Interviewer: The target is a Bro-N domain-containing protein from Bacillales: MKTIIRISDVLFKKYGYYVPISEIGYESHEFYAEEIDEALVPKYVIEHLAEPITTESASYTDANGDYYLVMHIETGEVEPYEVWMINDEIIPNFTEMGE

The starting binder is a nanobody, numbered sequentially along its chain: QVQLVESGGGLVQPGGSLRLSCAASGFAIPVYAMGWFRQDPGKEREFVAALSGFATKTAYADSVKGRFTISRDNAKNTLYLQMNNPKPEDTAVYYCARRDGFRLTTDSSDYDYWGQGTQVTVSS

Backbone model:
Amino acid sequence: MKTIIRISDVLFKKYGYYVPISEIGYESHEFYAEEIDEALVPKYVIEHLAEPITTESASYTDANGDYYLVMHIETGEVEPYEVWMINDEIIPNFTEMGE
Amino acid sequence: QVQLVESGGGLVQPGGSLRLSCAASGFAIPVYAMGWFRQDPGKEREFVAALSGFATKTAYADSVKGRFTISRDNAKNTLYLQMNNPKPEDTAVYYCARRDGFRLTTDSSDYDYWGQGTQVTVSS
Repeated sequence: MKTIIRISDVLFKKYGYYVPISEIGYESHEFYAEEIDEALVPKYVIEHLAEPITTESASYTDANGDYYLVMHIETGEVEPYEVWMINDEIIPNFTEMGE
Repeated sequence: QVQLVESGGGLVQPGGSLRLSCAASGFAIPVYAMGWFRQDPGKEREFVAALSGFATKTAYADSVKGRFTISRDNAKNTLYLQMNNPKPEDTAVYYCARRDGFRLTTDSSDYDYWGQGTQVTVSS
């Protein structure tokens, strides 16, 4: 549901990390659709949403210095639209890799 | 509170290199469009380089393409400008800026938060 829970669960499943909530960076944001790059989020995902559009993100840096970020765009559906960035690269299938 | 602090400016010889840093606090840098601008005394602020949110796009002023590289280290929450082969016309105060949005622009009026600036002087 929340990006904090999401990043904690995914990092545990992929790497066995037990990440304390206190080490997770969390932000929430409100953006207008014109501000969201279509290369990041396809227009069909956001074009019918009420503005401002609510997003939230959680991030963690591991002991090796690798940076993980998950962002959710709230769509009103059961599942939000989800974006993962590892270090400085969008990884579309991050949660499916290595399973 | 959003805060941007530039560092790394100084005197550099033509053909050398210099790396500027912009330490950000109060927000996560990959979420927003960020850029570098520069200004000579008595002149308007000039676009140098920008990254979109999540670095899906980059842009450079024609005068710096191939010489300057914008980048970031998300773990350190820091934006960089690598200045290779600087020229005397690159002498200016360099500013880091953040937009309240993902989409980059080259217009300084679209950027909402600014650092204090760092002086770069390229010897002639």

How does it sit?

Designer: The binder's F54, in CDR2, rests on a hydrophobic patch of target L40, L69, M71, M85 and I90. In CDR1, P30 lies against target Y67 and M85, while CDR3's F102 covers target F31, I36 and their neighbours. Binder K57, R72 and R99 form salt bridges with target D37, D88 and E35, respectively. All structures and outcomes here are computed predictions, not measurements.

Interviewer: The first step mutates the binder: A to K at position 28 and F to Y at position 54. What happens to the bound state?

Designer: It is predicted to be destabilised. K28 keeps the backbone hydrogen bond to target E27, while Y54 trades target I90 for S57. A hydroxyl may suit that greasy patch poorly.

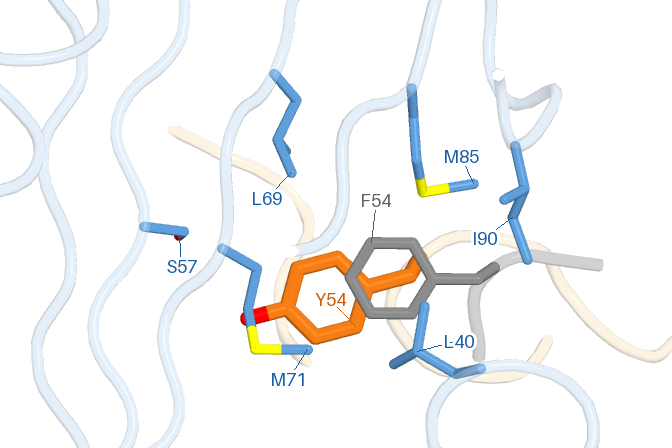
F to Y at position 54 near target S57 and I90, with the old side chain gray, the new orange and target residues blue. Here and below, any dashes link polar atoms that lie close in one sampled model; the discussion ignores those that don't recur across predictions.

Interviewer: Does G to R at position 26, with F to G at position 27, at least match the parent, our best design so far?

Designer: No, it is predicted to fall short. Neither position makes much contact before or after, but binder R99 loses its salt bridge, so the effect may be indirect.

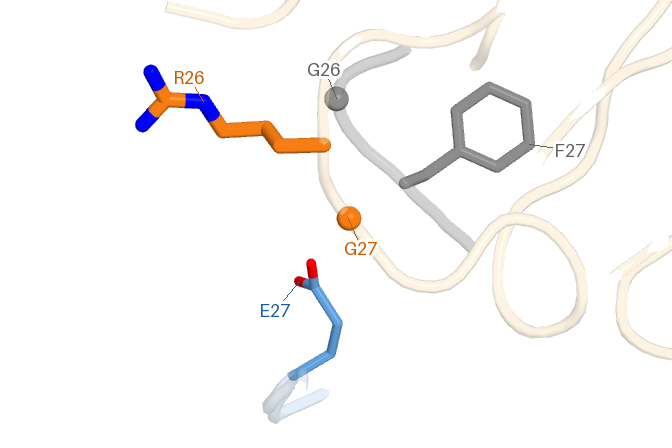
G to R at position 26 and F to G at position 27, near target E27.

Interviewer: Would P to D at position 30, with F to Y at position 54, strengthen the grip?

Designer: No, the modelled grip is far weaker. D30 hydrogen-bonds to target Y67 and meets L69 but leaves M85, and Y54 again misses target I90. Both add polarity to a largely hydrophobic surface.

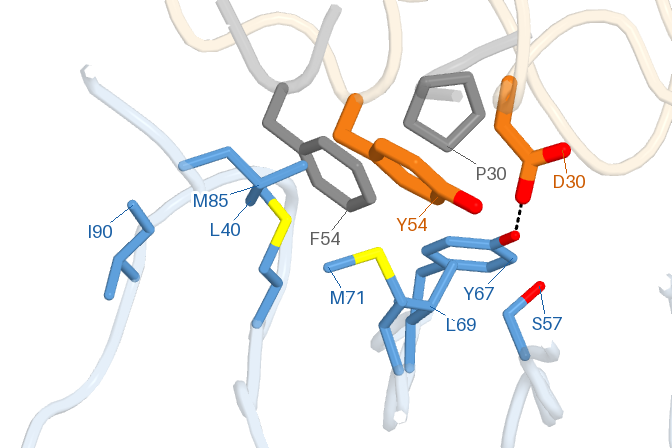
P to D at position 30 and F to Y at position 54, near target Y67, M85 and I90.

Interviewer: Plainly, does V to M at position 31 help or harm?

Designer: It helps predicted binding, and this becomes the parent. Valine only grazes the target, whereas methionine settles against target S57, L69 and M71. Its length probably extends the hydrophobic contact beside binder F54.

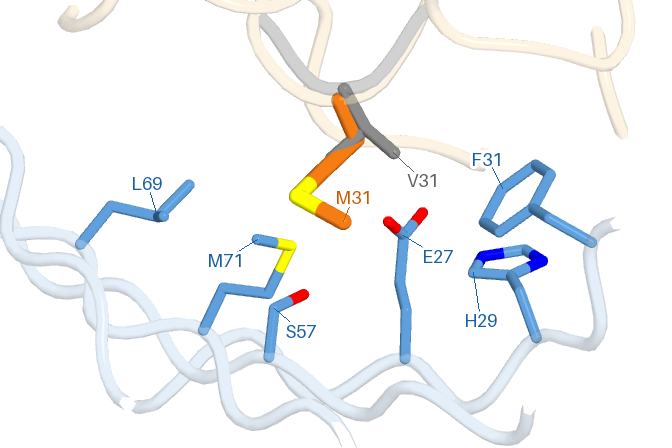
V to M at position 31, near target S57, L69 and M71.

Interviewer: Would P to L at position 30, with Y to N at position 32, compromise the hold?

Designer: Yes, severely, by prediction. In the parent, P30 touches target Y67, L69 and M85, and Y32 hydrogen-bonds to target H29. The variant cannot be placed reliably, so its contacts are unknown.

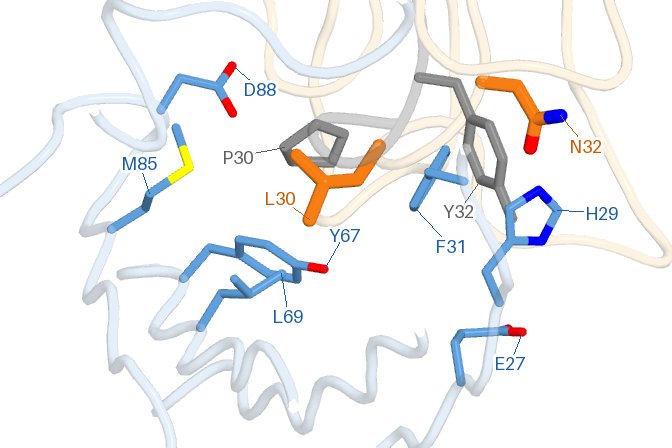
P to L at position 30 and Y to N at position 32, near target H29 and Y67.

Interviewer: Does F to W at position 102, with R to M at position 103, improve binding?

Designer: No, predicted binding worsens. W102 reaches target V41 and M71, but M103 drops arginine's hydrogen bond to the target's E34 backbone. Binder K57 and R99 also lose their salt bridges, perhaps outweighing the added packing.

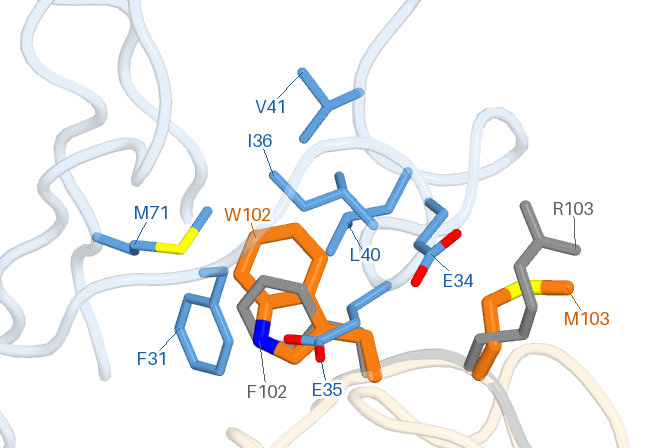
F to W at position 102 and R to M at position 103, near target E34, V41 and M71.

Interviewer: How do F to V at position 54 and D to V at position 100 affect the bound state?

Designer: It is greatly destabilised in the model. V54 no longer reaches target L69 or M71, and V100, replacing a largely idle aspartate, only brushes target E35. Valine probably underfills the hydrophobic patch, though this step cannot separate the mutations.

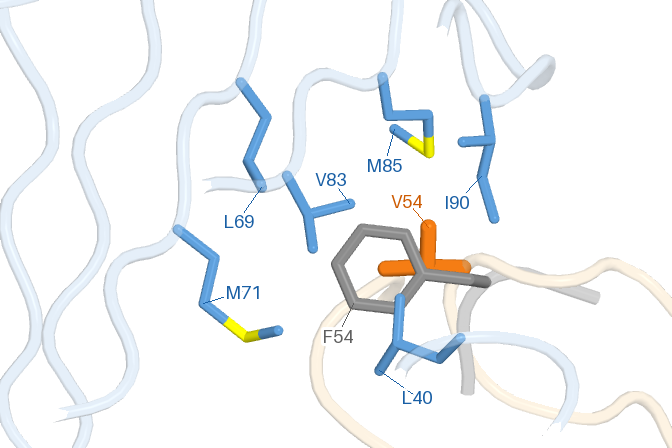
F to V at position 54, near target L40, L69 and M71.

Interviewer: I need something at least as good as the parent. Does F to Y at position 54 alone qualify?

Designer: No, it is predicted to fall far short. Tyrosine hydrogen-bonds to target S57 but leaves I90. The pose shifts, and binder P30 loses target L69 and M85. Accommodating the hydroxyl seems to cost more than its bond returns.

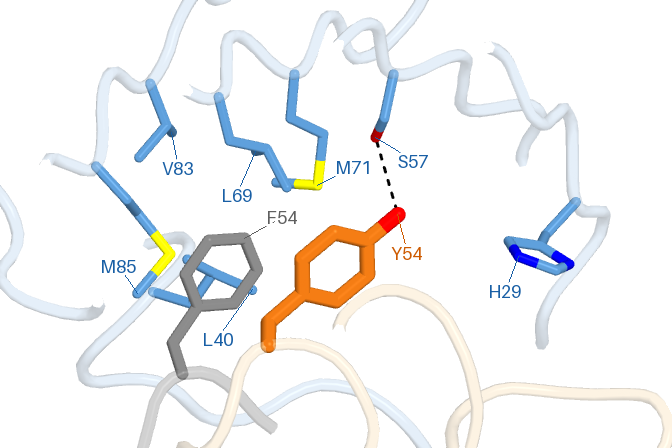
F to Y at position 54, near target S57, L69 and M85.

Interviewer: Would F to M at position 27, with G to D at position 101, tighten the grip?

Designer: No, the expected grip is much weaker. Both original residues only skim the target, and the variant's placement is too uncertain for contacts to explain the result.

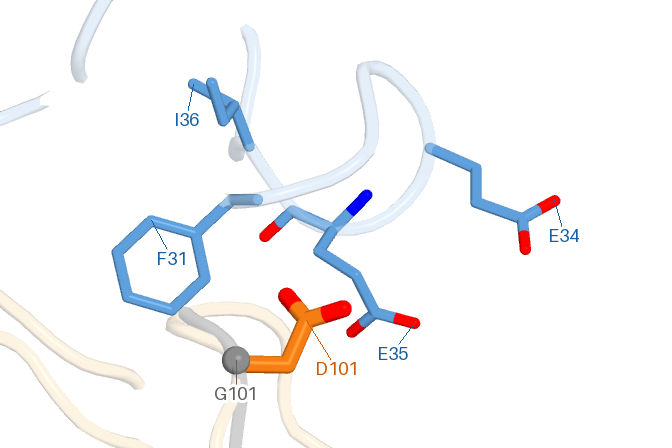
G to D at position 101, laid onto the parent's pose near target F31, E34 and E35.

Interviewer: Help or harm: D to F at position 100, with F to Y at position 102?

Designer: Considerable predicted harm. F100 gains contact with target F31, but Y102 loses target L40, and binder R103 stops leaning on target E35. Either mutation could be responsible.

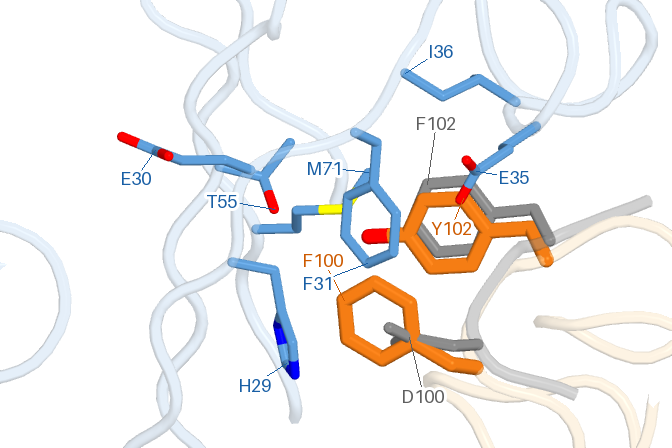
D to F at position 100 and F to Y at position 102, near target F31 and E35.

Interviewer: Is M to G at position 31 likely to loosen the hold?

Designer: Yes, the computed hold loosens. Glycine gives up methionine's packing against target S57, L69 and M71, supporting the idea that bulk here is useful.

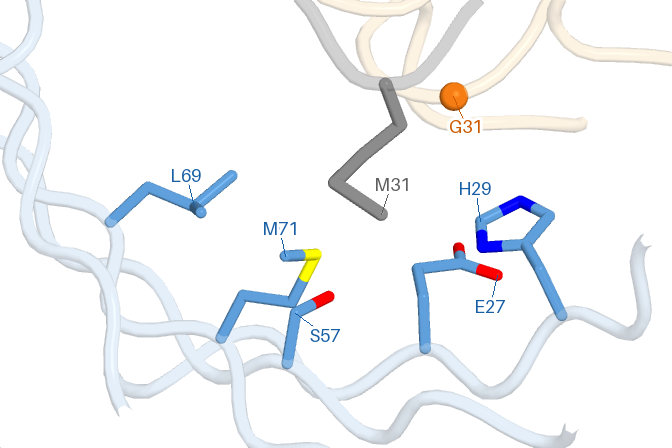
M to G at position 31, near target S57, L69 and M71.

Interviewer: Is binding improved by Y to Q at position 32, with G to K at position 101?

Designer: No, it is predicted to be far worse. Q32 loses tyrosine's packing and hydrogen bond with target H29. K101, like glycine, hardly meets target E35 despite its complementary charge, and binder R99 loses its salt bridge there.

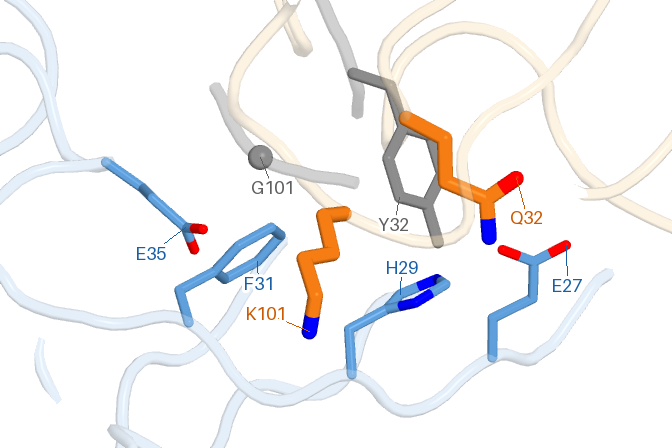
Y to Q at position 32 and G to K at position 101, near target H29 and E35.

Interviewer: What does P to G at position 30 do to the bound state?

Designer: It strongly destabilises the modelled complex. Proline's contacts with target Y67, L69 and M85 vanish, and binder M31 and F54 lose some packing too. The rigid ring may brace the loop as well as fill space.

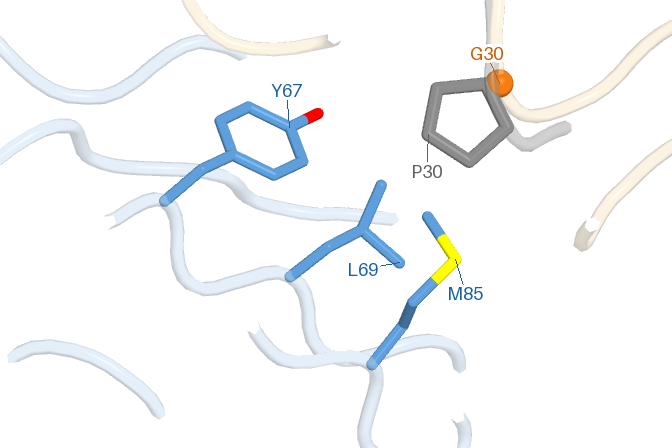
P to G at position 30, near target Y67, L69 and M85.

Interviewer: Does A to N at position 28, with F to M at position 102, clear the parent's bar?

Designer: Yes, it is predicted to surpass the parent, and both mutations carry forward. N28 adds hydrogen bonds to target S57, S59 and the G25 backbone. M102 keeps target F31 and exchanges I36 and L40 for M71. The gain could come from new polar bonds, a more flexible fit, or both.

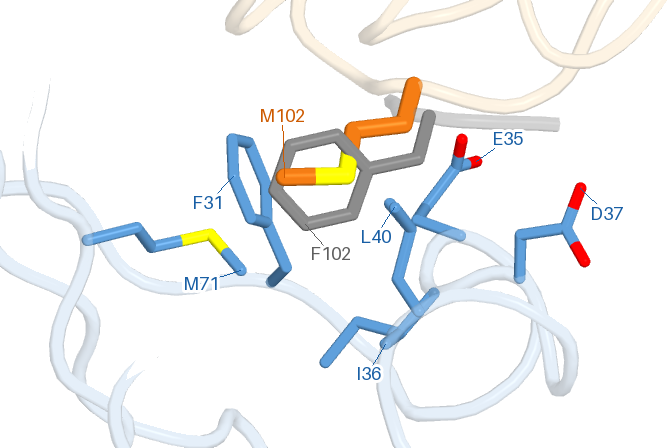
F to M at position 102, near target F31, I36 and M71.

Interviewer: Would M to F at position 31, with M to L at position 102, strengthen the grip?

Designer: Yes, the predicted grip strengthens, making this the parent. The binder's F31 keeps target S57 and L69, leaves M71, and adds E27 and H29. L102 also leaves M71, lying against the target's F31, E35 and I36. Either may fit more snugly. Binder N28 meanwhile loses its bonds to target G25 and S57 and settles against E27.

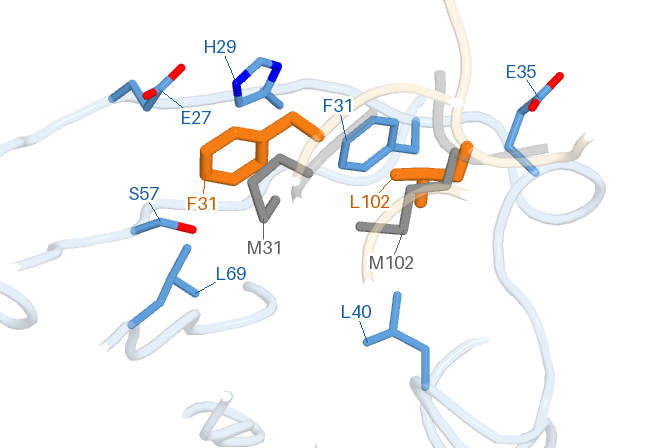
M to F at position 31 and M to L at position 102, near target H29, F31 and L69.

Interviewer: Does T to E at position 56 help or harm?

Designer: It harms predicted binding. Threonine hydrogen-bonds to target D37 and nestles against A39 and L40, while glutamate makes no lasting contact, possibly because D37 repels it.

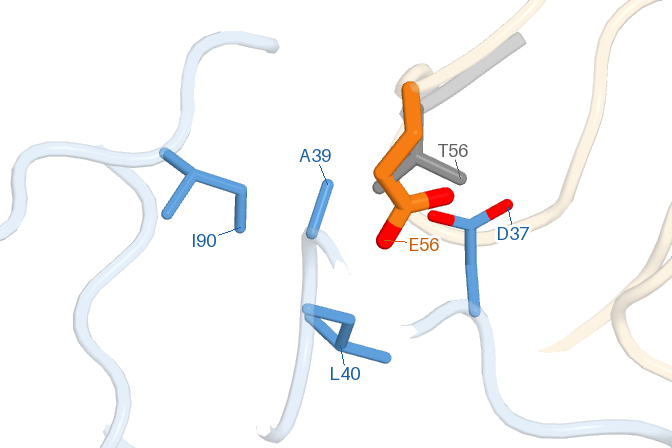
T to E at position 56, near target D37, A39 and L40.

Interviewer: Which design comes out best?

Designer: The one carrying N28, F31 and L102, predicted to bind far better than the start, with a confidently modelled interface: QVQLVESGGGLVQPGGSLRLSCAASGFNIPFYAMGWFRQDPGKEREFVAALSGFATKTAYADSVKGRFTISRDNAKNTLYLQMNNPKPEDTAVYYCARRDGLRLTTDSSDYDYWGQGTQVTVSS

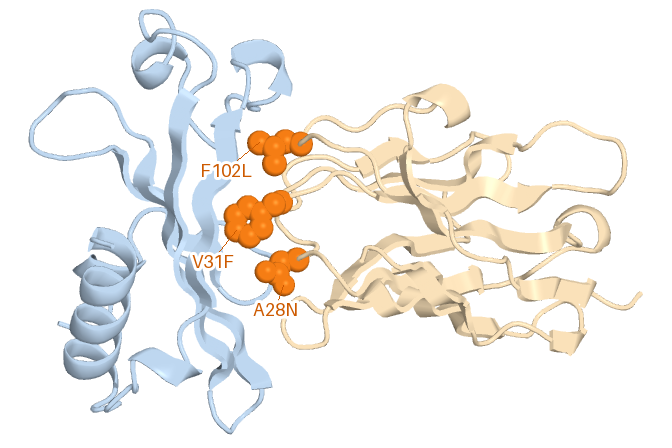
The final complex, with the target pale blue, the binder pale orange and side chains that differ from the start as orange spheres.

Interviewer: What does this target want from a binder?

Designer: The predictions favor a hydrophobic centre: proline at binder position 30, phenylalanine at 54 and a large nonpolar residue at 31, all meeting around target L69. They also favor Y32 against target H29, leucine at 102 and asparagine at 28, though no step isolates those choices.

Around that centre, they favor partners for the target's acids: binder T56 and K57 for D37, R72 and N74 for D88, and R99 and R103 for E35. They argue against tyrosine at 54, glycine at 30 or 31, and glutamate at 56, and suggest caution with any new contact that displaces existing packing or salt bridges.